# Editing a nanobody against a DUF1934 domain-containing protein

An arginine stood out on the strands of the target, a DUF1934 domain-containing protein, bringing a positive charge to a site rich in aromatic, aliphatic and acidic residues. All structures and binding changes here were computed by a predictive model, not measured.

Target sequence: MPDMMKAVIQLRSHHEGEEVVQDMLAEVFAKGSVLYVRYEEPEAGPKGGSTRTTIKITPELVKIIRHGEVESEQSYQLDTTLPGFYRSPYTTFNLSTYTHEMKMDIQGGLGRVSWSYDLYVYDDLSGRFAISLYIQEEPKS

Starting nanobody: QLQLVESGGGLVQAGGSMRLSCAASRNASDMLMGWHRQAPGKQRELVAKIYGKSSYVADSVKGRFTISRDNTKNTVYLQMNSLKVEDTAVYYCAALGQLPLKEYWGQGTQVTVSS

Backbone model:
Amino acid sequence: MPDMMKAVIQLRSHHEGEEVVQDMLAEVFAKGSVLYVRYEEPEAGPKGGSTRTTIKITPELVKIIRHGEVESEQSYQLDTTLPGFYRSPYTTFNLSTYTHEMKMDIQGGLGRVSWSYDLYVYDDLSGRFAISLYIQEEPKS
Amino acid sequence: QLQLVESGGGLVQAGGSMRLSCAASRNASDMLMGWHRQAPGKQRELVAKIYGKSSYVADSVKGRFTISRDNTKNTVYLQMNSLKVEDTAVYYCAALGQLPLKEYWGQGTQVTVSS
């Protein structure tokens, strides 16, 4: 009996004074204390194929799961190093994240989740990011 | 959407040098950038990568190739020195961005090293 809601989401990535913003339509649904945000990636993969993203949000964890031409999992938990992977037709690699901050302000499947982390690819620091996910109910058309 | 455009490839004699450029269509300073190559009948392989001030160069080209970037021009360079015939390949620029973690590729530039 989980209710699915259509939403407009915005993902913001902040790195070294630069910000990348992506706006998307998504499906949001809850199962117990877990929130799922699911959308088709607006850009095609490296060989033109499609990929669907599911963001799993629990009180302590954000997990980004991708299925399609790109297969990937990235997980985030405060003060924790977690493993992940990325696989495409051209490359496959393992990764890990260390999450410094995490803040969740979600009510009724709407609101904001933000976190900051270090990304490691092949055990080499490959980026430090601050991420905000905003979830808003889709305007009625 | 991010587009990557390589330039600088062509024909060069063994022992020579060549510099490849990869121009990004927008700010890519938050991305891991790199060069891969694919020789005929071979799988695509990583040659070099750069993020911030950190760089990596594959063992097969260590001491001969150098990667650098100019964030004011959204451009990454591959300096190739002491070229060998076995360096002949199509060279692809790649970027790995966050949100989602996504790879972007250029169309490739042919590098041919003749004896």

Numbering ran sequentially along each chain. The binder's CDR3 loop met that arginine, Arg66, through Pro100 and Leu101. Each mutant was built on and compared with the template, meaning the best design so far.

## Serine 29 to tyrosine and lysine 102 to asparagine

Predicted affinity for this pair of edits was essentially unaltered. The binder's Lys102 had rested against target Glu43 and hydrogen-bonded to the Ala44 backbone. Asn102 bonded to target Glu43 and Arg66 instead, perhaps an even trade, while Tyr29 only grazed target His15. Neither edit was kept.

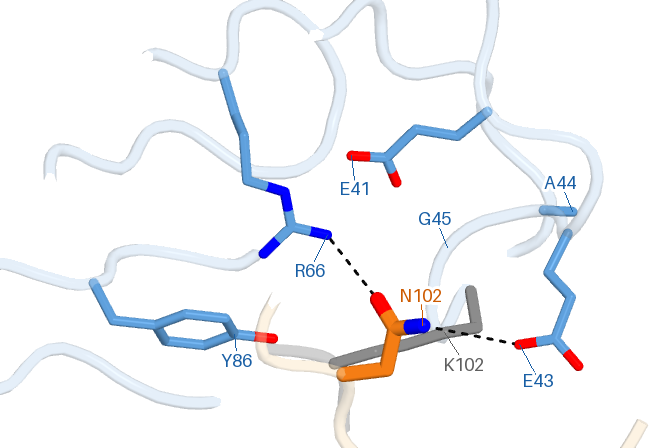
Lysine 102 to asparagine, with the old side chain gray, the new one orange, and target residues including Glu43, Ala44 and Arg66 blue. These views use one predicted model apiece and draw its polar contacts as dashes; the text follows the consensus of the predictions, so the two can differ.

## Serine 29 to proline and glutamate 103 to arginine

Versus the template, this mutant was predicted to bind far worse. The binder's Ser29 had no stable partner, whereas Glu103 had lain against target Tyr86 and hydrogen-bonded to Ser88 and Thr91. Arginine would be a poor acceptor for those hydroxyls, but the mutant could not be placed reliably, and the pair left each edit's share unclear.

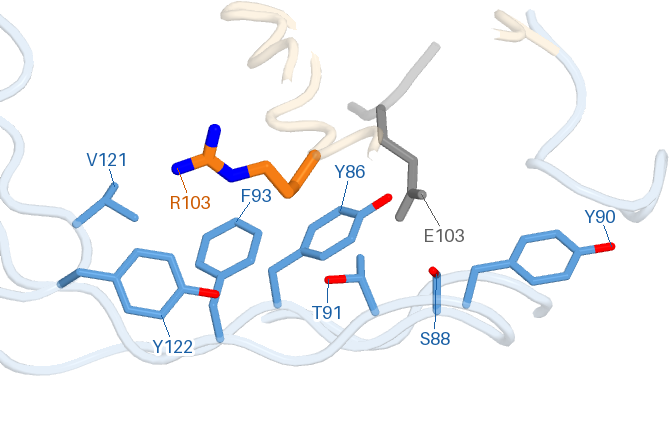
Glutamate 103 to arginine, with target Tyr86, Ser88 and Thr91.

## Proline 100 to alanine and leucine 101 to phenylalanine

With these edits applied, binding was expected to persist unchanged. The binder's Phe101 retained leucine's contacts with target Gln74, Tyr86 and Phe93 and reached Leu95, suggesting room for a ring. Its backbone bonded to target Tyr86, while Ala100 took over the backbone bond to Arg66. The template stayed.

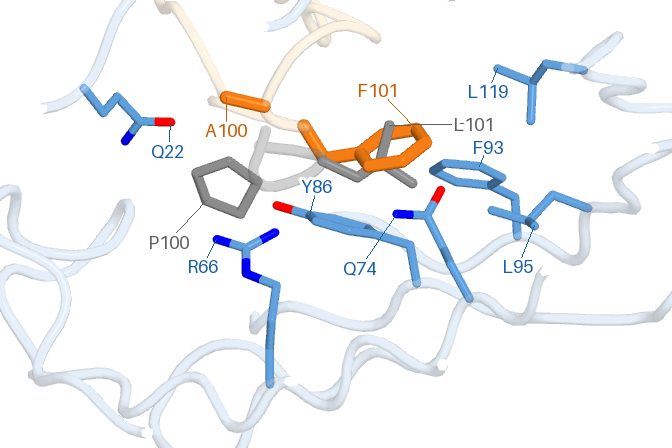
Proline 100 to alanine and leucine 101 to phenylalanine, with target Arg66, Tyr86, Phe93 and Leu95.

## Proline 100 to asparagine

As for this edit, modelled binding was unaffected. The binder's proline had leaned on target Arg66, which asparagine hardly reached. The pose shifted and binder Leu101 left target Phe93, yet the proline ring appeared dispensable. The edit was not adopted.

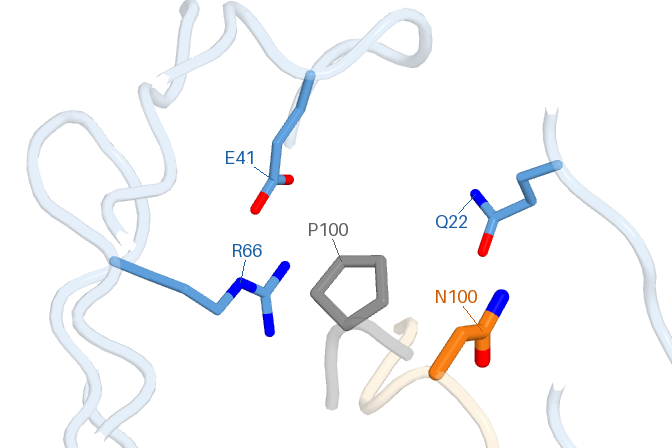
Proline 100 to asparagine, with target Gln22, Glu41 and Arg66.

## Glutamate 103 to asparagine

When it came to asparagine here, predicted binding got far worse. No dependable pose emerged, and this time the loss belonged to binder position 103 alone. Shorter and uncharged, asparagine probably could not reproduce glutamate's hydrogen bonds to the target's hydroxyl groups, so polarity alone seemed insufficient.

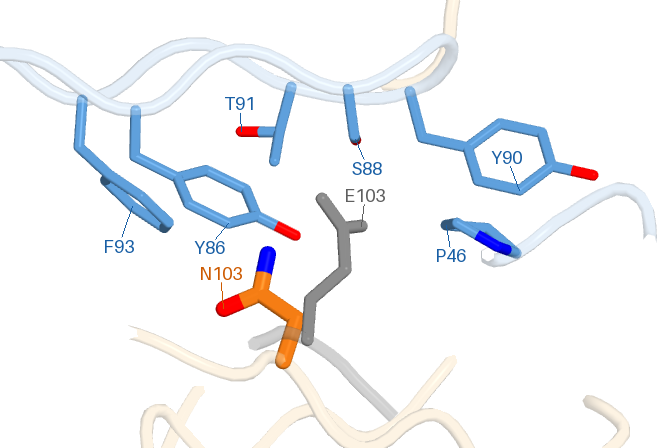
Glutamate 103 to asparagine, with target Tyr86, Ser88 and Thr91.

## Serine 29 to arginine and glutamine 98 to leucine

The computed affinity of this mutant remained in the template's class. The binder's Arg29, like serine, found no lasting partner. Leu98 lay against target Phe129 just as glutamine had, so a greasier side chain apparently added little there. Both edits were set aside.

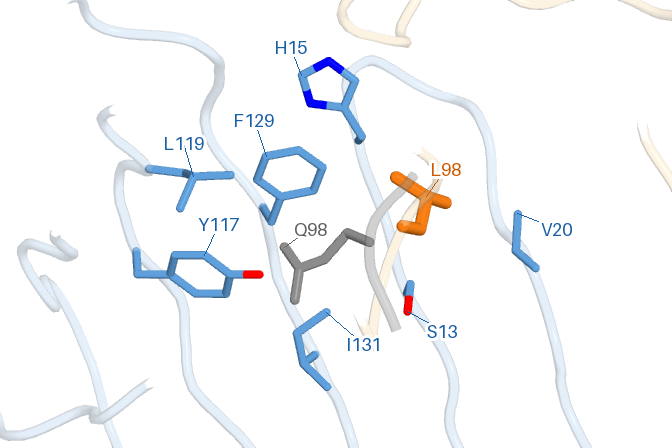
Glutamine 98 to leucine, with target Ser13, His15 and Phe129.

## Tyrosine 104 to proline

Against the template, the proline mutant was modelled to bind far worse, with no trustworthy pose. The binder's Tyr104 had only brushed target Glu43, so direct contacts did not explain the loss. Proline restricts the backbone and removes its amide hydrogen, which may have distorted the loop beside binder Glu103.

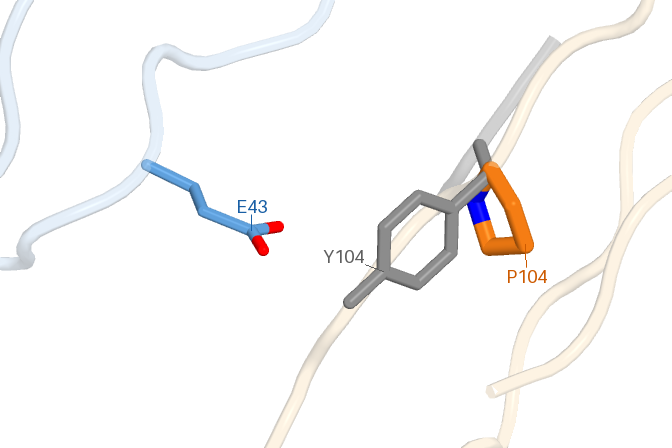
Tyrosine 104 to proline, with target Glu43.

## Leucine 101 to aspartate

Once aspartate was introduced, the hold on the target was expected to weaken. The binder's Asp101 formed a salt bridge with target Arg66 and still touched Tyr86, but lost leucine's contacts with Gln74 and Phe93 as the pose moved. The bridge probably could not repay the cost of drawing a charge out of water and into aromatic surroundings.

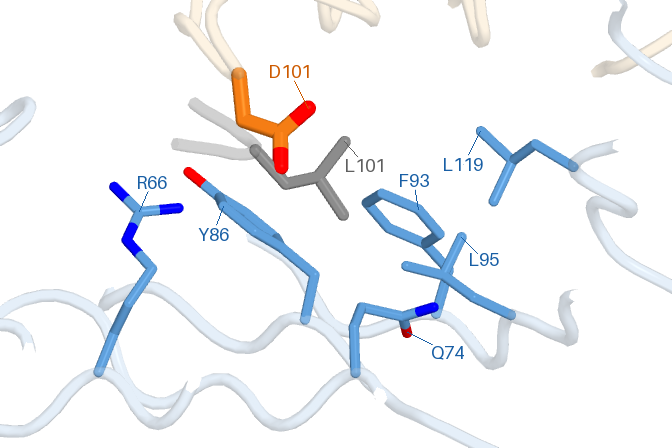
Leucine 101 to aspartate, with target Arg66, Gln74, Tyr86 and Phe93.

## Leucine 101 to valine

In the case of valine, predicted binding was unaffected. The binder's Val101 kept the backbone bond to target Arg66 and the contact with Tyr86, but not Gln74 or Phe93. Aspartate had lost those same partners, which suggested that its charge or missing backbone bond had mattered more. Leucine remained in the template.

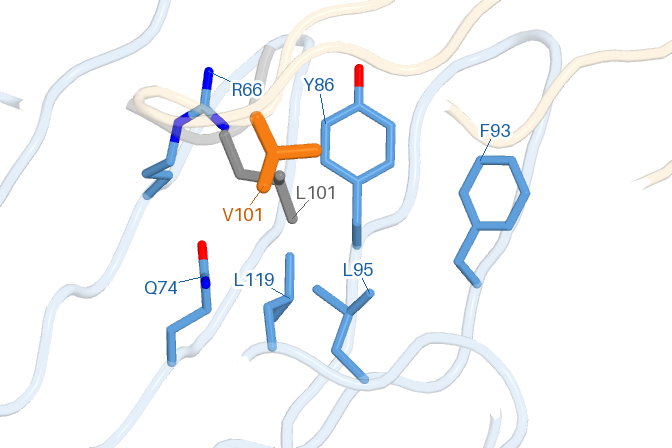
Leucine 101 to valine, with target Arg66, Gln74, Tyr86 and Phe93.

## Tyrosine 104 to phenylalanine

With phenylalanine here, computed binding stayed where it was, as did the template. Removing the binder's hydroxyl ended a faint contact with target Glu43 at no evident cost. This supported the idea that proline had harmed the loop's shape.

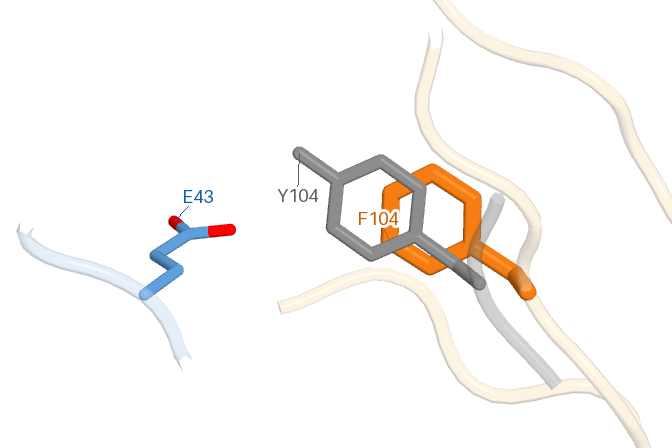
Tyrosine 104 to phenylalanine, with target Glu43.

## Arginine 26 to tyrosine and leucine 96 to glycine

Predicted affinity for this mutant was compromised. Binder position 26 had no consistent contact before or after, while Gly96 gave up leucine's contact with target Phe93, and the pose shifted. Lost nonpolar contact and a looser loop were plausible causes, though neither edit was tried alone.

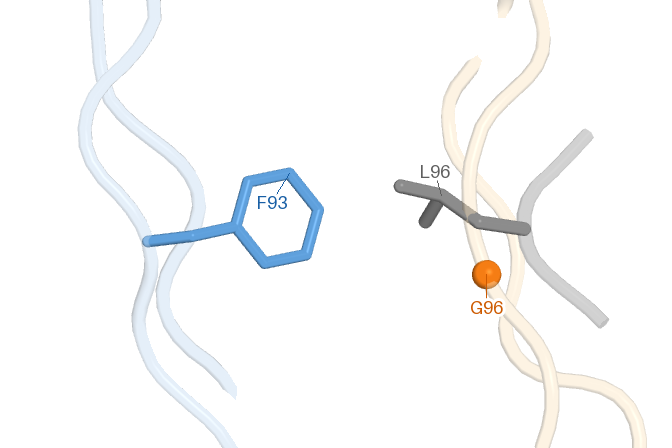
Leucine 96 to glycine, with target Phe93.

## Proline 100 to serine

Compared with the template, this mutant was predicted to bind equally well. The binder's Ser100 merely skimmed target Arg66, and neighbouring Leu99 exchanged target Leu11, Gln22 and Ile131 for His15 and Phe129. Like alanine and asparagine, serine was tolerated but not retained.

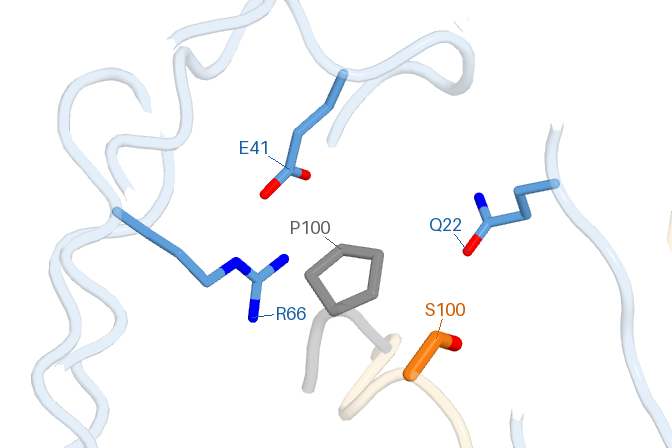
Proline 100 to serine, with target Gln22, Glu41 and Arg66.

## Glycine 52 to glutamine

When this edit was applied, binding was expected to strengthen. In the binder's CDR2, Gly52 had lacked a regular partner, and Gln52 only just reached target Glu16. The gains lay elsewhere: binder Lys49 formed a salt bridge with target Asp124, and binder Tyr51 and Leu32 met target Leu125 and Ser126, respectively.

Replacing a flexible glycine may have settled CDR2 against that strand. Although binder Glu103 lost its bond to target Thr91, this mutant became the template.

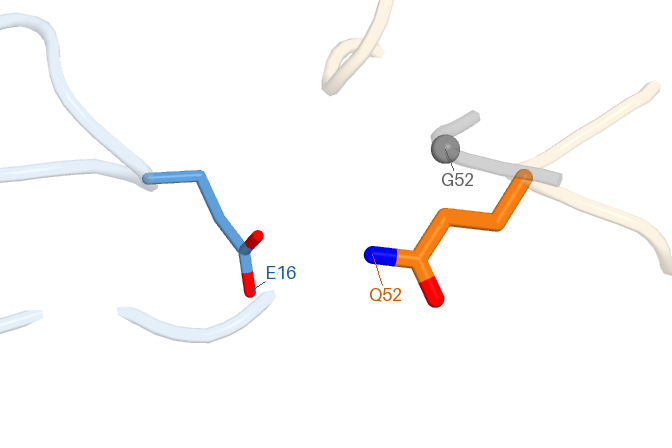
Glycine 52 to glutamine, with target Glu16.

## Leucine 96 to phenylalanine and glutamine 98 to leucine

As for these two edits, modelled binding suffered. The binder's Phe96 added target Tyr86 to its Phe93 contact, and Leu98 traded target Ser13 for Leu119 and Val121 while keeping Phe129. However, the pose shifted and the newly gained contacts with target Asp124, Leu125 and Ser126 disappeared. Local hydrophobic gains seemed to cost fit elsewhere, and the pair was dropped.

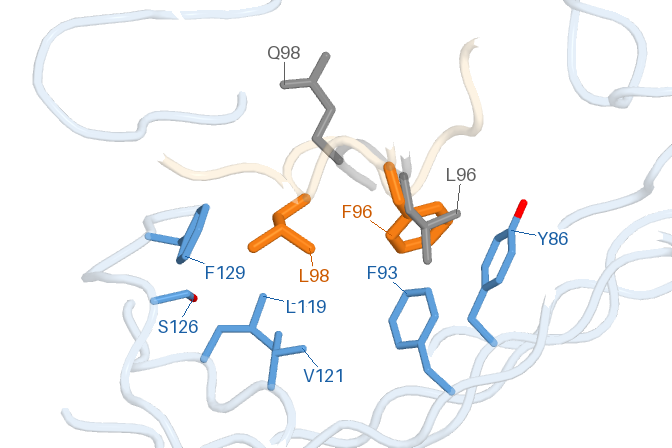
Leucine 96 to phenylalanine and glutamine 98 to leucine, with the old binder overlaid on the new pose near target Tyr86, Phe93, Leu119 and Phe129.

## Aspartate 30 to tyrosine and proline 100 to isoleucine

When it came to this pair, predicted binding got better. The binder's Ile100 kept proline's contact with target Arg66 and extended to Leu11 and Ile64, nonpolar partners suited to its branched side chain. Tyr30 preserved the backbone bond to target His15 and lay against Glu16, while binder Arg26 gained a salt bridge with target Glu18.

Filling a hydrophobic patch and removing a negative charge near glutamates could each have helped. The credit could not be divided, and both edits entered the template.

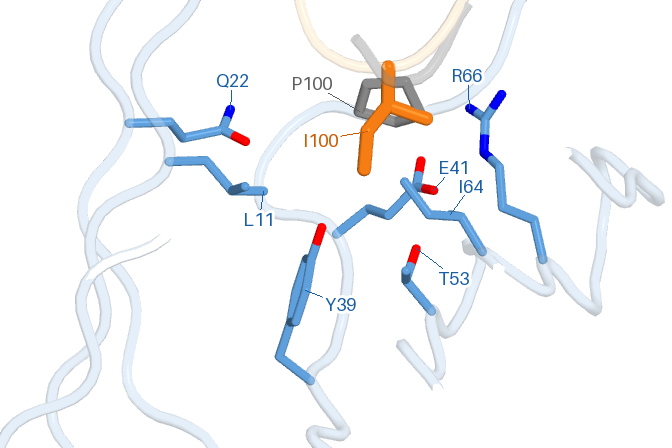
Proline 100 to isoleucine, with target Leu11, Ile64 and Arg66.

## Leucine 99 to lysine

Computed affinity for the lysine mutant improved. The binder's Leu99 had touched target Leu11, Arg12, Ser13, Val20 and Gln22. Lys99 kept the last two and formed a salt bridge with target Glu43. Lysine probably suited this spot because its hydrocarbon stem could lie along the surface while its charged tip reached the acid. The edit was carried forward.

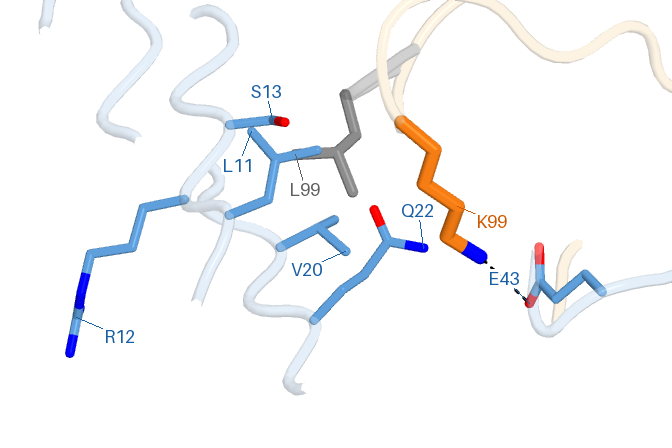
Leucine 99 to lysine, with target Val20, Gln22 and Glu43.

## Glutamine 98 to leucine

Versus the updated template, this mutant was predicted to bind worse. By now the binder's Gln98 hydrogen-bonded to target Glu18 and touched Val20. Leucine, unable to make that side-chain bond, lay against target Phe129; the pose shifted, and binder Arg26 lost its bridge to Glu18. The same edit had been tolerated earlier alongside Arg29, probably because glutamine then had no such bond to lose.

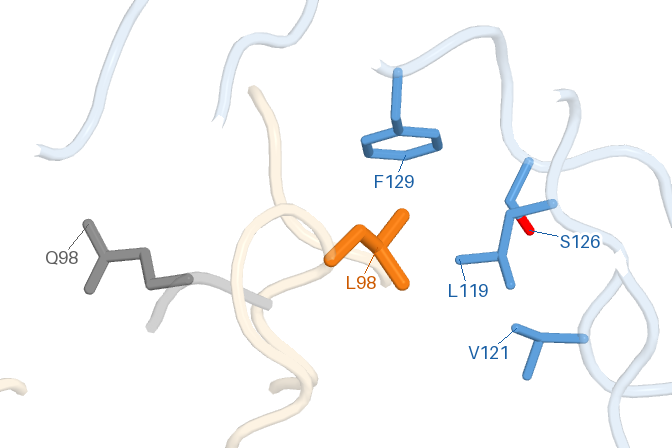
Glutamine 98 to leucine, with the old binder overlaid on the new pose near target Leu119, Val121, Ser126 and Phe129.

## The resulting design

The best design combined aspartate 30 to tyrosine, glycine 52 to glutamine, leucine 99 to lysine and proline 100 to isoleucine. It was predicted to bind far better than the starting nanobody, with a confidently modelled interface.

Final sequence: QLQLVESGGGLVQAGGSMRLSCAASRNASYMLMGWHRQAPGKQRELVAKIYQKSSYVADSVKGRFTISRDNTKNTVYLQMNSLKVEDTAVYYCAALGQKILKEYWGQGTQVTVSS

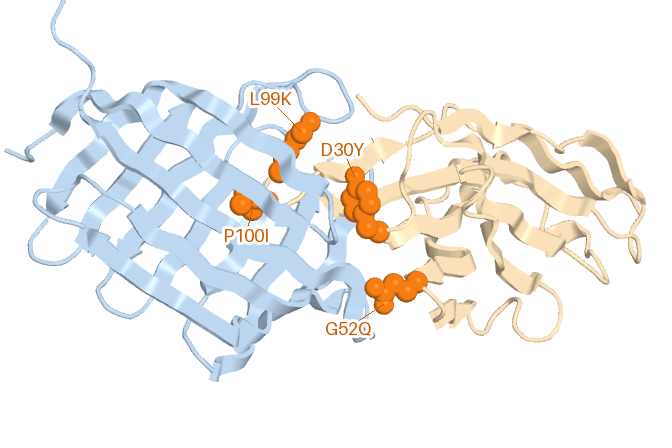
The whole final complex, with the target pale blue, the binder pale orange and the side chains that differ from the start as orange spheres.

## What this target wanted from a binder

The predictions favored a CDR3 with a nonpolar centre. Binder Leu96 and Leu101 covered target Phe93, and Ile100 reached target Leu11, Ile64 and Ile131. Position 101, whose backbone bonded to target Arg66, accepted hydrophobic side chains of several sizes, while small or polar residues at 100 brought no gain.

Around that centre, they favored matched polar groups on the binder: glutamate at 103 for the hydroxyls of target Tyr86 and Ser88, lysine at 99 for target Glu43, and a hydrogen-bonding glutamine at 98 for target Glu18. Outside CDR3, binder Tyr30 and Gln52 ended up bonding to target Glu18 and Glu16, respectively, supported by salt bridges from binder Arg26 and Lys49.

The predictions argued against losing the binder's glutamate at 103, and against aspartate at 101, proline at 104 and probably glycine at 96. They also disfavored added hydrophobic contact that shifted the pose and broke established polar bonds.